Designing a nanobody against a Thalassolituus BLUF domain-containing protein

This site on a BLUF domain-containing protein from Thalassolituus poses a mixed chemical problem. Exposed leucines, aromatic rings and a proline lie among charged and amide side chains, spread over helices and loops, so a binder has to cover greasy surface without stranding the polar groups beside it. Every complex described here is a computer model, and the binding outcomes are predictions drawn from those models, with nothing measured.

The target sequence, which may be one domain of the protein, is: MNLVRLIYASHKTEFWNDLELGKLLESAQRFNKAKNLTGMLYFNRKYFLQCIEGQRDDVSALYSEIVKDKRHRDVQILAFEEIDEREMEHWNMCYLPDSQVTQSMVLKYTNGTDFDPFSMTGRGALNFMLNASRQLKASQRDVAEKPAGH

The starting nanobody is: QVQLVESGGGLVQAGGSLRLSCAASRRTSSLYLMAWFRQAPGKEREFVAKIYWSDGDTTYGDSVKGRFTISRDNAEYLVYLQMDSLKPEDTAVYYCAALYLELDGNNMVVYKYWGQGTQVTVSS

In silico complex, binder last:
């Protein structure tokens, strides 16, 4: 079994629709669960940054579909590597909201004051997403008011 | 349950102004964005404006850019739509929308809510 990690960055296009975010996440989570893919997705008003872990063949096939998606452009691989263990095994697709990103995090992982994943190293992008996910878990509420039916 | 309550609609003459407001009953950090949409009789629902809750960043539909301003009261979970230089074409029911992002176990889930709408009528 050849476990790999892919990290890529891309630009959002006008075809992105925030109101479809729920359908996108649900579909990605279902697809990833079926293939034992794990990962995280971050985006803001300009960029996507995604990490995907899984079997080499499945990750390679998924990347081919990702490049074709018109909701983003300028897809650039930041890292593609064999790994001994997952970092994101709990997540079929963890969406990391922009609200989890502070100015100190931007400075820590980039060369500037604005978030730009194209200036990140692959390791920097990985650590950024892992840090953001730990902050998300710490801040997320277990509210009694979970809506029925999602 | 999340309830979105719009107010501020009414009748106004062309060239006039109105300010809509929308209150979100669920006041949590999981609020991702709030938005305004509108629907005129016989037409499909049209995006008007949105504001991301974390940083207040805004986006506008082409038909209202430069005339409408979305803003927020972050502490009170209120969003506003200031509508200036109103035209008869702006006549519609205006809907507030909100997206919330929450963990449900190991998955991030998006909850989308709509208000019931408020009528804006612009007379010529």
């Amino acid at each position: 079994m050849n476990l790999v990690r892919l990290i890529y960055a891309s630009h959002k296009t006008e075809f992105w629709n925030d109101l479809e975010l729920g359908k996108l996440l649900e579909s990605a989570q279902r697809f990833n669960k079926a293939k034992n893919l794990t990962g995280m997705l971050y985006f803001n008003r300009k960029y996507f940054l995604q990490c995907i872990e899984g079997q080499r063949d499945d990750v390679s096939a998924l990347y081919s579909e990702i490049v074709k998606d018109k909701r983003h452009r300028d897809v650039q691989i930041l890292a593609f590597e064999e790994i001994d263990e997952r970092e994101m095994e709990h997540w079929n697709m963890c969406y990391l909201p922009d609200s989890q990103v502070t100015q100190s995090m931007v400075l820590k992982y980039t060369n500037g004051t604005d978030f730009d994943p194209f200036s990140m190293t692959g390791r920097g992008a990985l650590n950024f997403m892992l840090n953001a996910s730990r902050q998300l878990k710490a801040s997320q509420r277990d509210v009694a008011e979970k809506p029925a039916g999602h | 349950q999340v309830q979105l309550v719009e107010s501020g609609g009414g009748l106004v003459q062309a060239g006039g102004s109105l300010r809509l407001s929308c209150a979100a009953s669920r006041r949590t950090s999981s609020l991702y964005l709030m938005a305004w949409f509108r629907q005129a009789p016989g037409k499909e629902r049209e995006f008007v404006a949105k504001i991301y809750w974390s940083d207040g960043d805004t986006t506008y539909g082409d038909s209202v850019k430069g005339r409408f301003t979305i803003s927020r009261d972050n502490a009170e979970y209120l969003v506003y739509l200031q509508m200036d230089s109103l035209k008869p074409e702006d006549t519609a029911v205006y809907y507030c929308a909100a997206l919330y992002l929450e963990l449900d176990g190991n998955n991030m889930v998006v909850y989308k809510y709509w208000g019931q709408g408020t009528q804006v009528t612009v007379s010529s």

Numbering runs sequentially along each chain and follows no antibody scheme. At the start, the binder's CDR2 faces target D18 and R45, its framework covers target L19, and its CDR3 stretches across target Q29, Y95, P97 and L136. Each candidate carries one or more mutations of the incumbent, the best nanobody so far.

1. S30R in CDR1 together with K50F in CDR2 comes out ahead in the prediction. Binder S30 only grazes target Q140, whereas the longer arginine lies against target L136 and Q140, hydrogen bonding to Q140 and to the L136 backbone. At binder position 50, a salt bridge to target D18 gives way to a ring resting on target D18 and L19. Binder Y32 also moves its hydrogen bond from target Y95 to D18. Longer reach and better cover for an exposed leucine are both plausible gains, but their shares cannot be separated. Both mutations are carried forward.

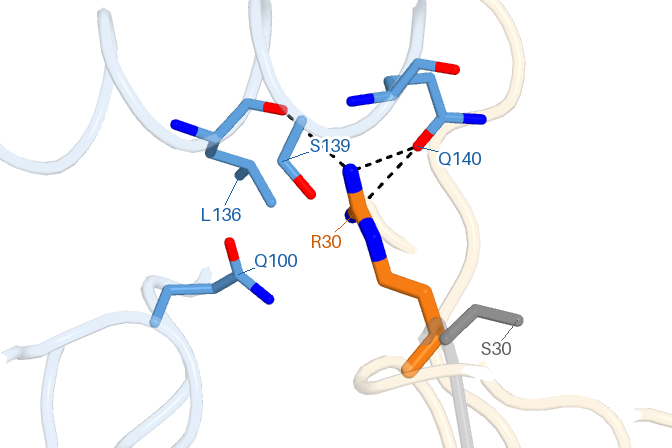
S30R is shown with target Q100, L136, S139 and Q140, with the old side chain in gray, the new one in orange and target residues in blue. Each close-up shows one of several predicted models, with close polar atoms joined by dashes; some don't hold up in repeat predictions, and the text doesn't count them.

2. Y32I, in CDR1, is expected to hurt. The tyrosine hydrogen bonds to target D18 and leans on target L21, while isoleucine makes no lasting contact. A short, branched side chain with no hydroxyl probably cannot serve this pairing of an acid and a leucine. The incumbent stays.

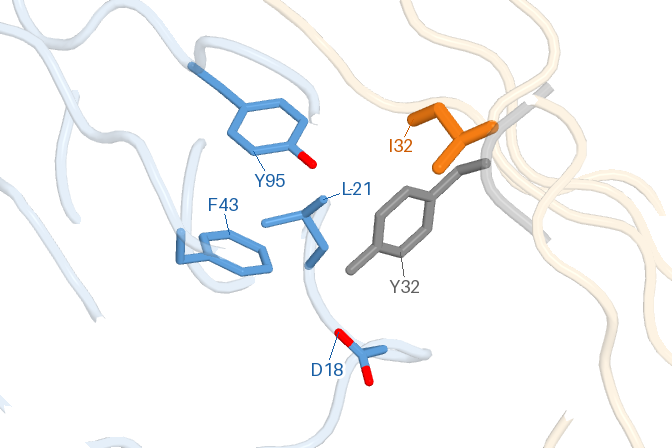
Y32I is shown with target D18, L21, F43 and Y95.

3. T28I, also in CDR1, leaves the prediction about level. The threonine only brushes target V143, and isoleucine finds no steady partner. The nanobody shifts and its R30 no longer lies against target Q140, but position 28 itself seems too peripheral to matter much. The mutation is not kept.

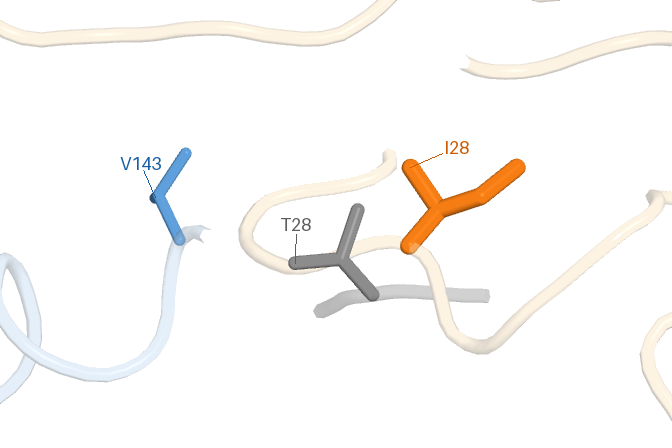
T28I is shown with target V143.

4. The CDR3 pair L99Y and L103V is expected to make little difference. Tyrosine at 99 turns a glancing contact with target L19 into a fuller one, and valine at 103 keeps target Q140 while exchanging target L136 for W91. In the altered pose, binder Y52 leaves target D18 to hydrogen bond with target Y95. The gains and losses may simply cancel, and the incumbent stands.

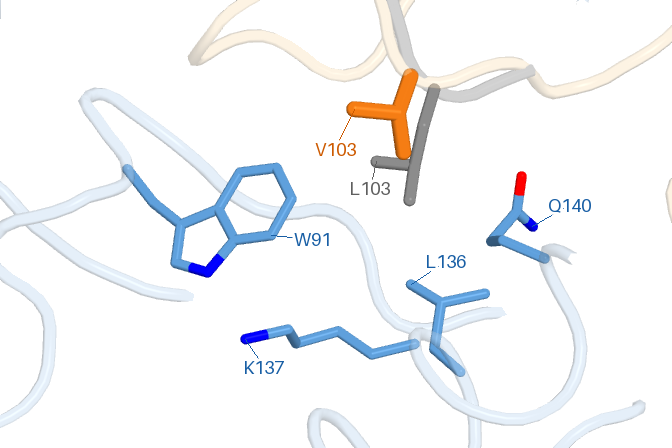
L103V is shown with target W91, L136, K137 and Q140.

5. N107P, in CDR3, is expected to help. The asparagine sits against target Q29, while the proline sits against target N92, and the nanobody settles differently. Binder N106 gains a hydrogen bond to target N92, binder M108 reaches target M93, and binder Y32 meets target Y95, although other contacts go, including binder L101 with target P97. Proline restricts the backbone and may hold CDR3 in a shape that suits this target loop. This candidate becomes the incumbent.

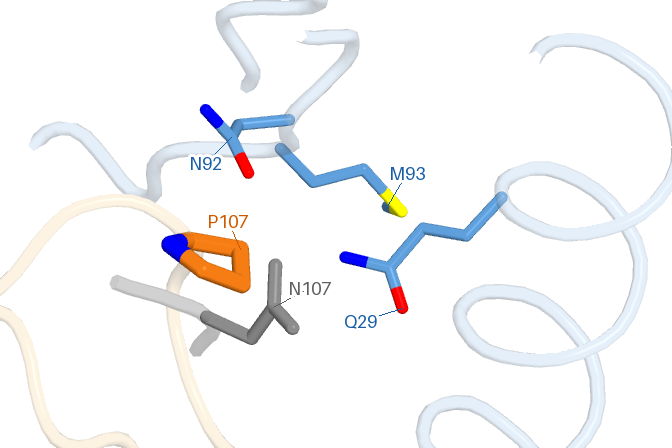
N107P is shown with target Q29, N92 and M93.

6. With S54N in CDR2, the prediction is essentially unchanged. The serine is only just in reach of target Y95, and asparagine holds no contact at all. Exchanging small polar residues at the rim apparently neither costs nor earns anything, so the serine remains.

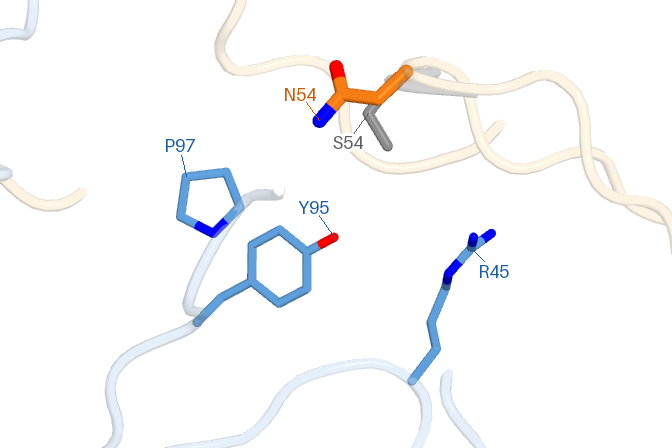
S54N is shown with target R45, Y95 and P97.

7. P107N with M108Y, both in CDR3, comes out far behind in the prediction. The restored asparagine returns to target Q29 and hydrogen bonds to the backbone of target N92 and M93. The methionine, which lies against target F43, M93 and C94, becomes a tyrosine against target C94 and Y95, with hydrogen bonds to target Q29 and Q140. The pose changes, bringing binder D55 near the like-charged target D98 and taking binder L103 off target Q140. A rigid ring may fit here less well than flexible methionine, though the proline is lost in the same step. The new hydrogen bonds do not rescue the candidate, and it is dropped.

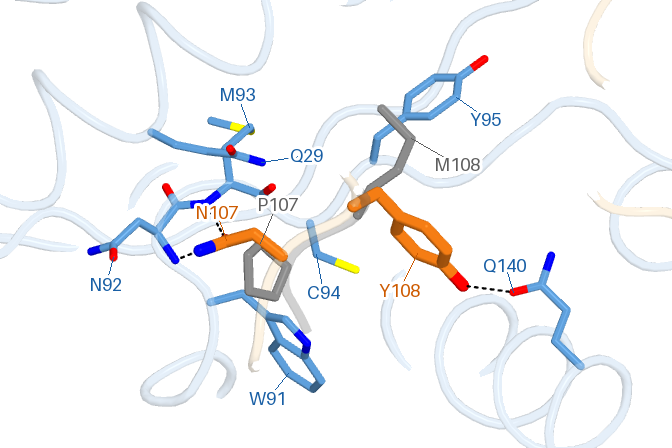
M108Y and P107N are shown with target Q29, W91, N92, M93, C94, Y95 and Q140.

8. L101Q and G105Y, again in CDR3, are expected to hurt badly. In the incumbent, L101 nestles against target L21 and Y95, and G105 just skims target K137. The mutated nanobody cannot be placed reliably, so there are no new contacts to read. A polar amide on a hydrophobic patch could be responsible, as could a bulky ring where the loop has glycine. Neither mutation is kept.

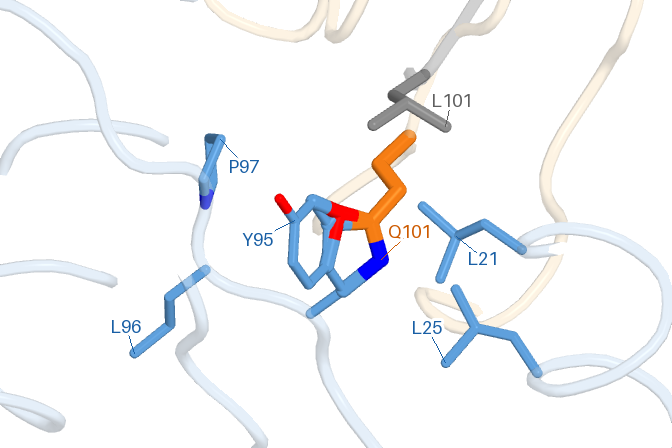
L101Q is shown with target L21, L25, Y95, L96 and P97.

9. Combining Y32R in CDR1 with L103K in CDR3 puts the candidate far behind in the prediction. It gives up a tyrosine that bonds to target D18 and touches target L21 and Y95, and a leucine that lies along target Q140. The model settles on no trustworthy arrangement, so contacts cannot say which new charge is at fault. The incumbent holds.

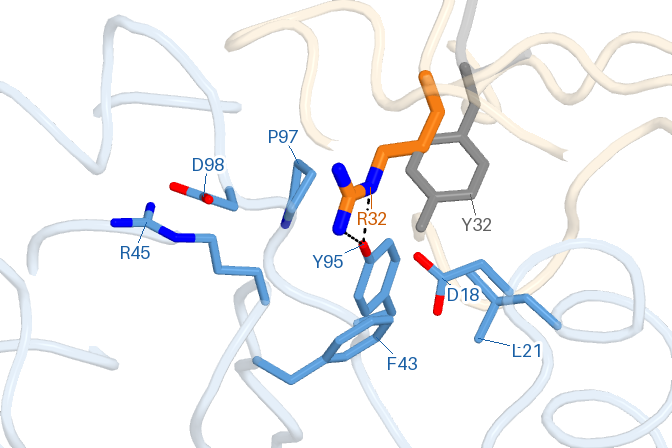
Y32R is shown with target D18, L21, F43, R45, Y95, P97 and D98.

10. Y32I, now paired with D104R in CDR3, is also expected to hurt severely. Binder D104 makes only marginal contact with target K137 and Q140, and the candidate's placement is again too uncertain to interpret. Isoleucine at 32 is unfavorable alone in candidate 2, and an arginine near target K137 might add repulsion, but that is conjecture. Both are discarded.

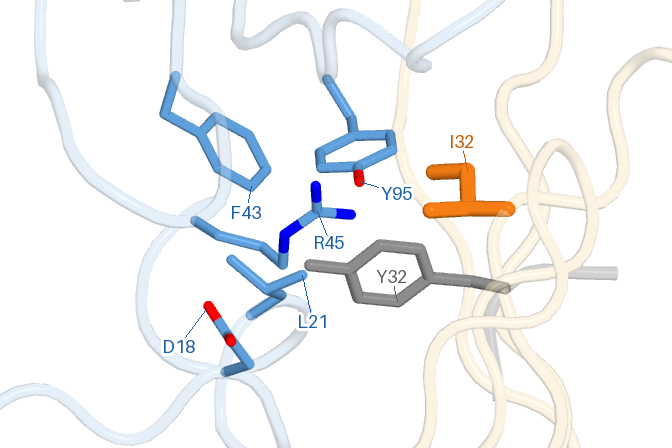
Y32I is shown with target D18, L21, F43, R45 and Y95.

11. Y52K in CDR2 with P107N in CDR3 comes out ahead in the prediction. The tyrosine hydrogen bonds to target D18 and touches target R45, whereas the lysine forms a salt bridge with D18, despite lying near the positive target K12. Binder residue 107 moves from target N92 back to Q29. As the pose adjusts, binder L33 and F50 close on target D18, and binder R30 hydrogen bonds to target S139. This becomes the incumbent. It differs from candidate 1 only by Y52K, yet beats the design that displaced that candidate, so the lysine deserves credit, probably for giving the aspartate a charged partner again.

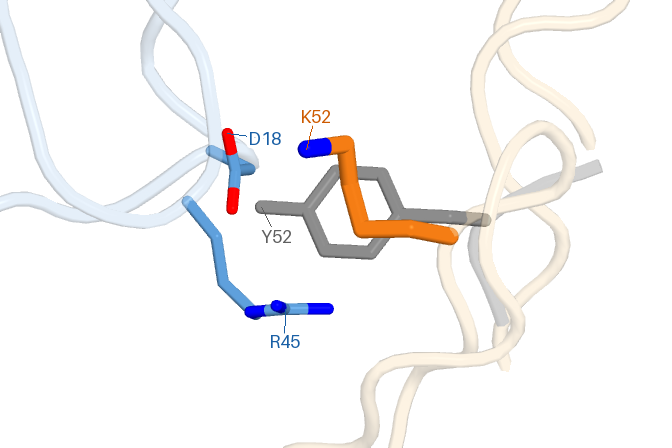
Y52K is shown with target D18 and R45.

12. K52Y in CDR2 plus L101G in CDR3 falls far behind in the prediction. Tyrosine replaces the salt bridge with hydrogen bonds to target K12 and D18, and glycine loses the leucine's hold on target Y95 and P97. Undoing the lysine probably explains part of the drop, and uncovering that hydrophobic patch may explain more. The incumbent keeps K52 and L101.

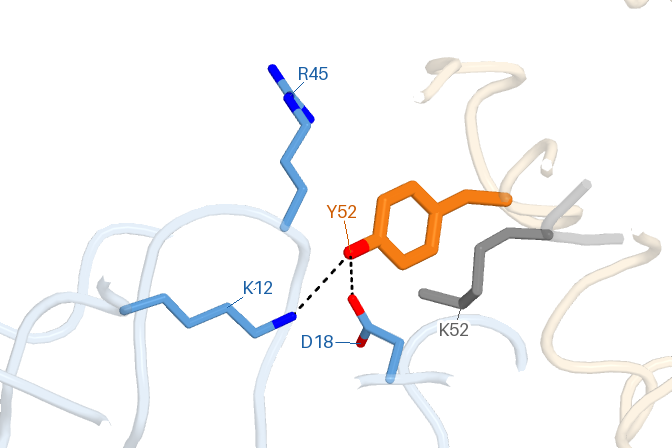
K52Y is shown with target K12, D18 and R45.

13. Y32R on its own is expected to hurt a great deal. Locally the arginine looks attractive: it turns the tyrosine's hydrogen bond to target D18 into a salt bridge, stays against target L21 and hydrogen bonds to target Y95. However, binder K52 loses its own bridge to that aspartate, and binder R30 loses its bond to target S139. The likely reading is that the two cations compete for one carboxylate, while a useful aromatic ring is given up. The tyrosine stays.

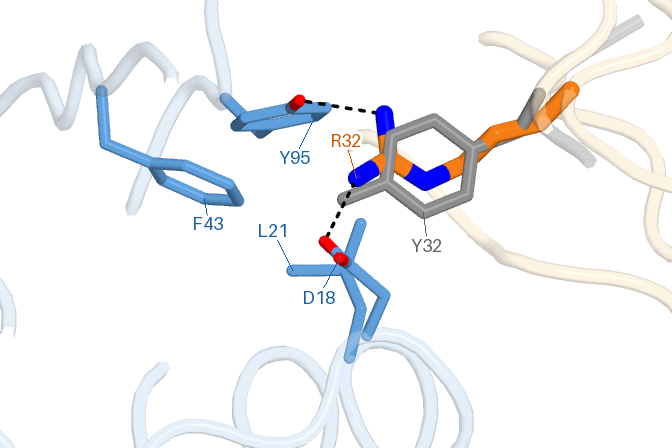
Y32R is shown with target D18, L21, F43 and Y95.

14. R26Y in CDR1 and L103F in CDR3 come out roughly even with the incumbent in the prediction. Neither residue at 26 engages the target steadily. Phenylalanine at 103 keeps the leucine's contact with target Q140 and adds target L136, while binder R30 lets go of target S139. There appears to be room for a larger hydrophobe but no clear reward, and the pair is not adopted.

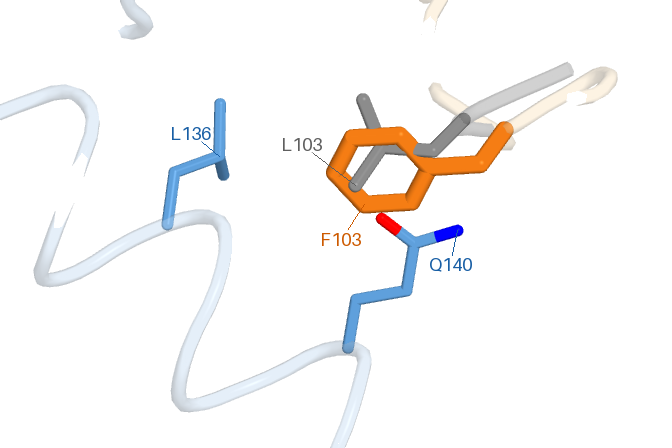
L103F is shown with target L136 and Q140.

15. Y32F in CDR1 with M108Y in CDR3 comes out behind in the prediction. Phenylalanine touches target D18, L21 and Y95, but has no hydroxyl to bond to the aspartate. Tyrosine at 108 retains the backbone hydrogen bond to target Q29 and the contact with target L136, but trades target Y95 and P97 for C94 and Q140. Either change could be costly. M108Y appears in two losing candidates, though alone in neither. The incumbent is unchanged.

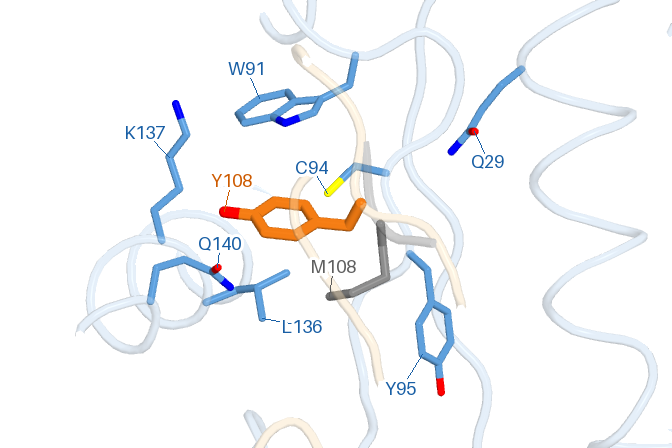
M108Y is shown with target Q29, W91, C94, Y95, L136, K137 and Q140.

16. N107D, in CDR3, is expected neither to help nor to hurt appreciably. Aspartate stays against target Q29 and adds hydrogen bonds to the backbone of target N92 and M93, while binder R30 loses its bond to target S139. The price of taking a carboxylate out of water may offset the new bonds. The asparagine is retained.

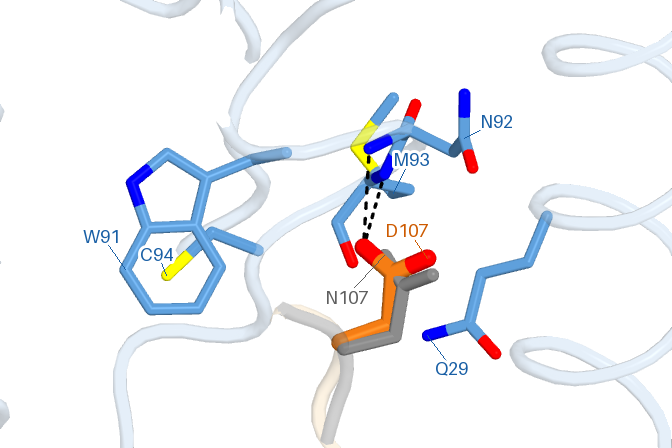
N107D is shown with target Q29, W91, N92, M93 and C94.

The best design overall is candidate 11, which differs from the start by S30R, K50F and Y52K. It comes out far ahead of the starting nanobody in the prediction, and its interface is modelled with confidence.

Its sequence is: QVQLVESGGGLVQAGGSLRLSCAASRRTSRLYLMAWFRQAPGKEREFVAFIKWSDGDTTYGDSVKGRFTISRDNAEYLVYLQMDSLKPEDTAVYYCAALYLELDGNNMVVYKYWGQGTQVTVSS

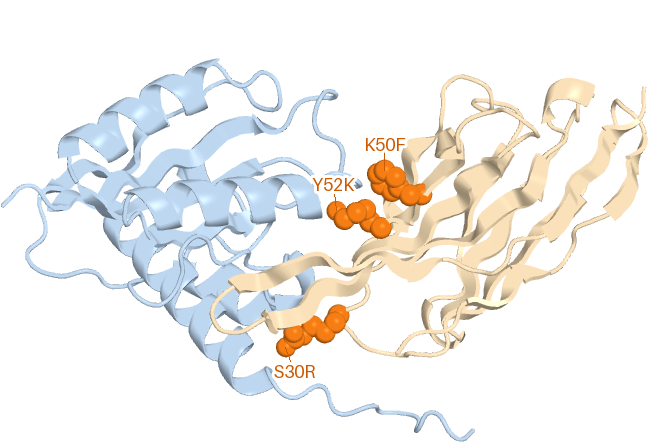
The whole final complex is shown with the target in pale blue, the binder in pale orange and the side chains that differ from the start as orange spheres.

The predictions favor a binder that gives target D18 both a cation and a neutral hydrogen bond donor, here a lysine at 52 and a tyrosine at 32 whose ring also covers target L21. Next door, target L19 is enclosed by hydrophobic side chains, namely binder L33, F37, F47, F50 and L99. A long polar side chain at binder position 30 reaches the target helix around S139, although this arginine and F50 are supported only as a pair.

In CDR3, the predictions favor keeping L101 and the flexible M108 over target Y95 and P97, with the caution that neither is ever mutated alone. Binder V110 covers target L21 and G22 and is untested. Position 103 appears to accept hydrophobes of several sizes. Position 107 takes asparagine or aspartate about equally, and proline helps there with Y52 but is untried with K52. The changes tried at binder positions 26, 28 and 54 offer little.

The things to avoid are replacing binder Y32, crowding a second cation onto target D18 and, more tentatively, putting a tiny or polar residue at 101 or a tyrosine at 108. A new hydrogen bond or salt bridge at this site should always be weighed against the contacts it displaces.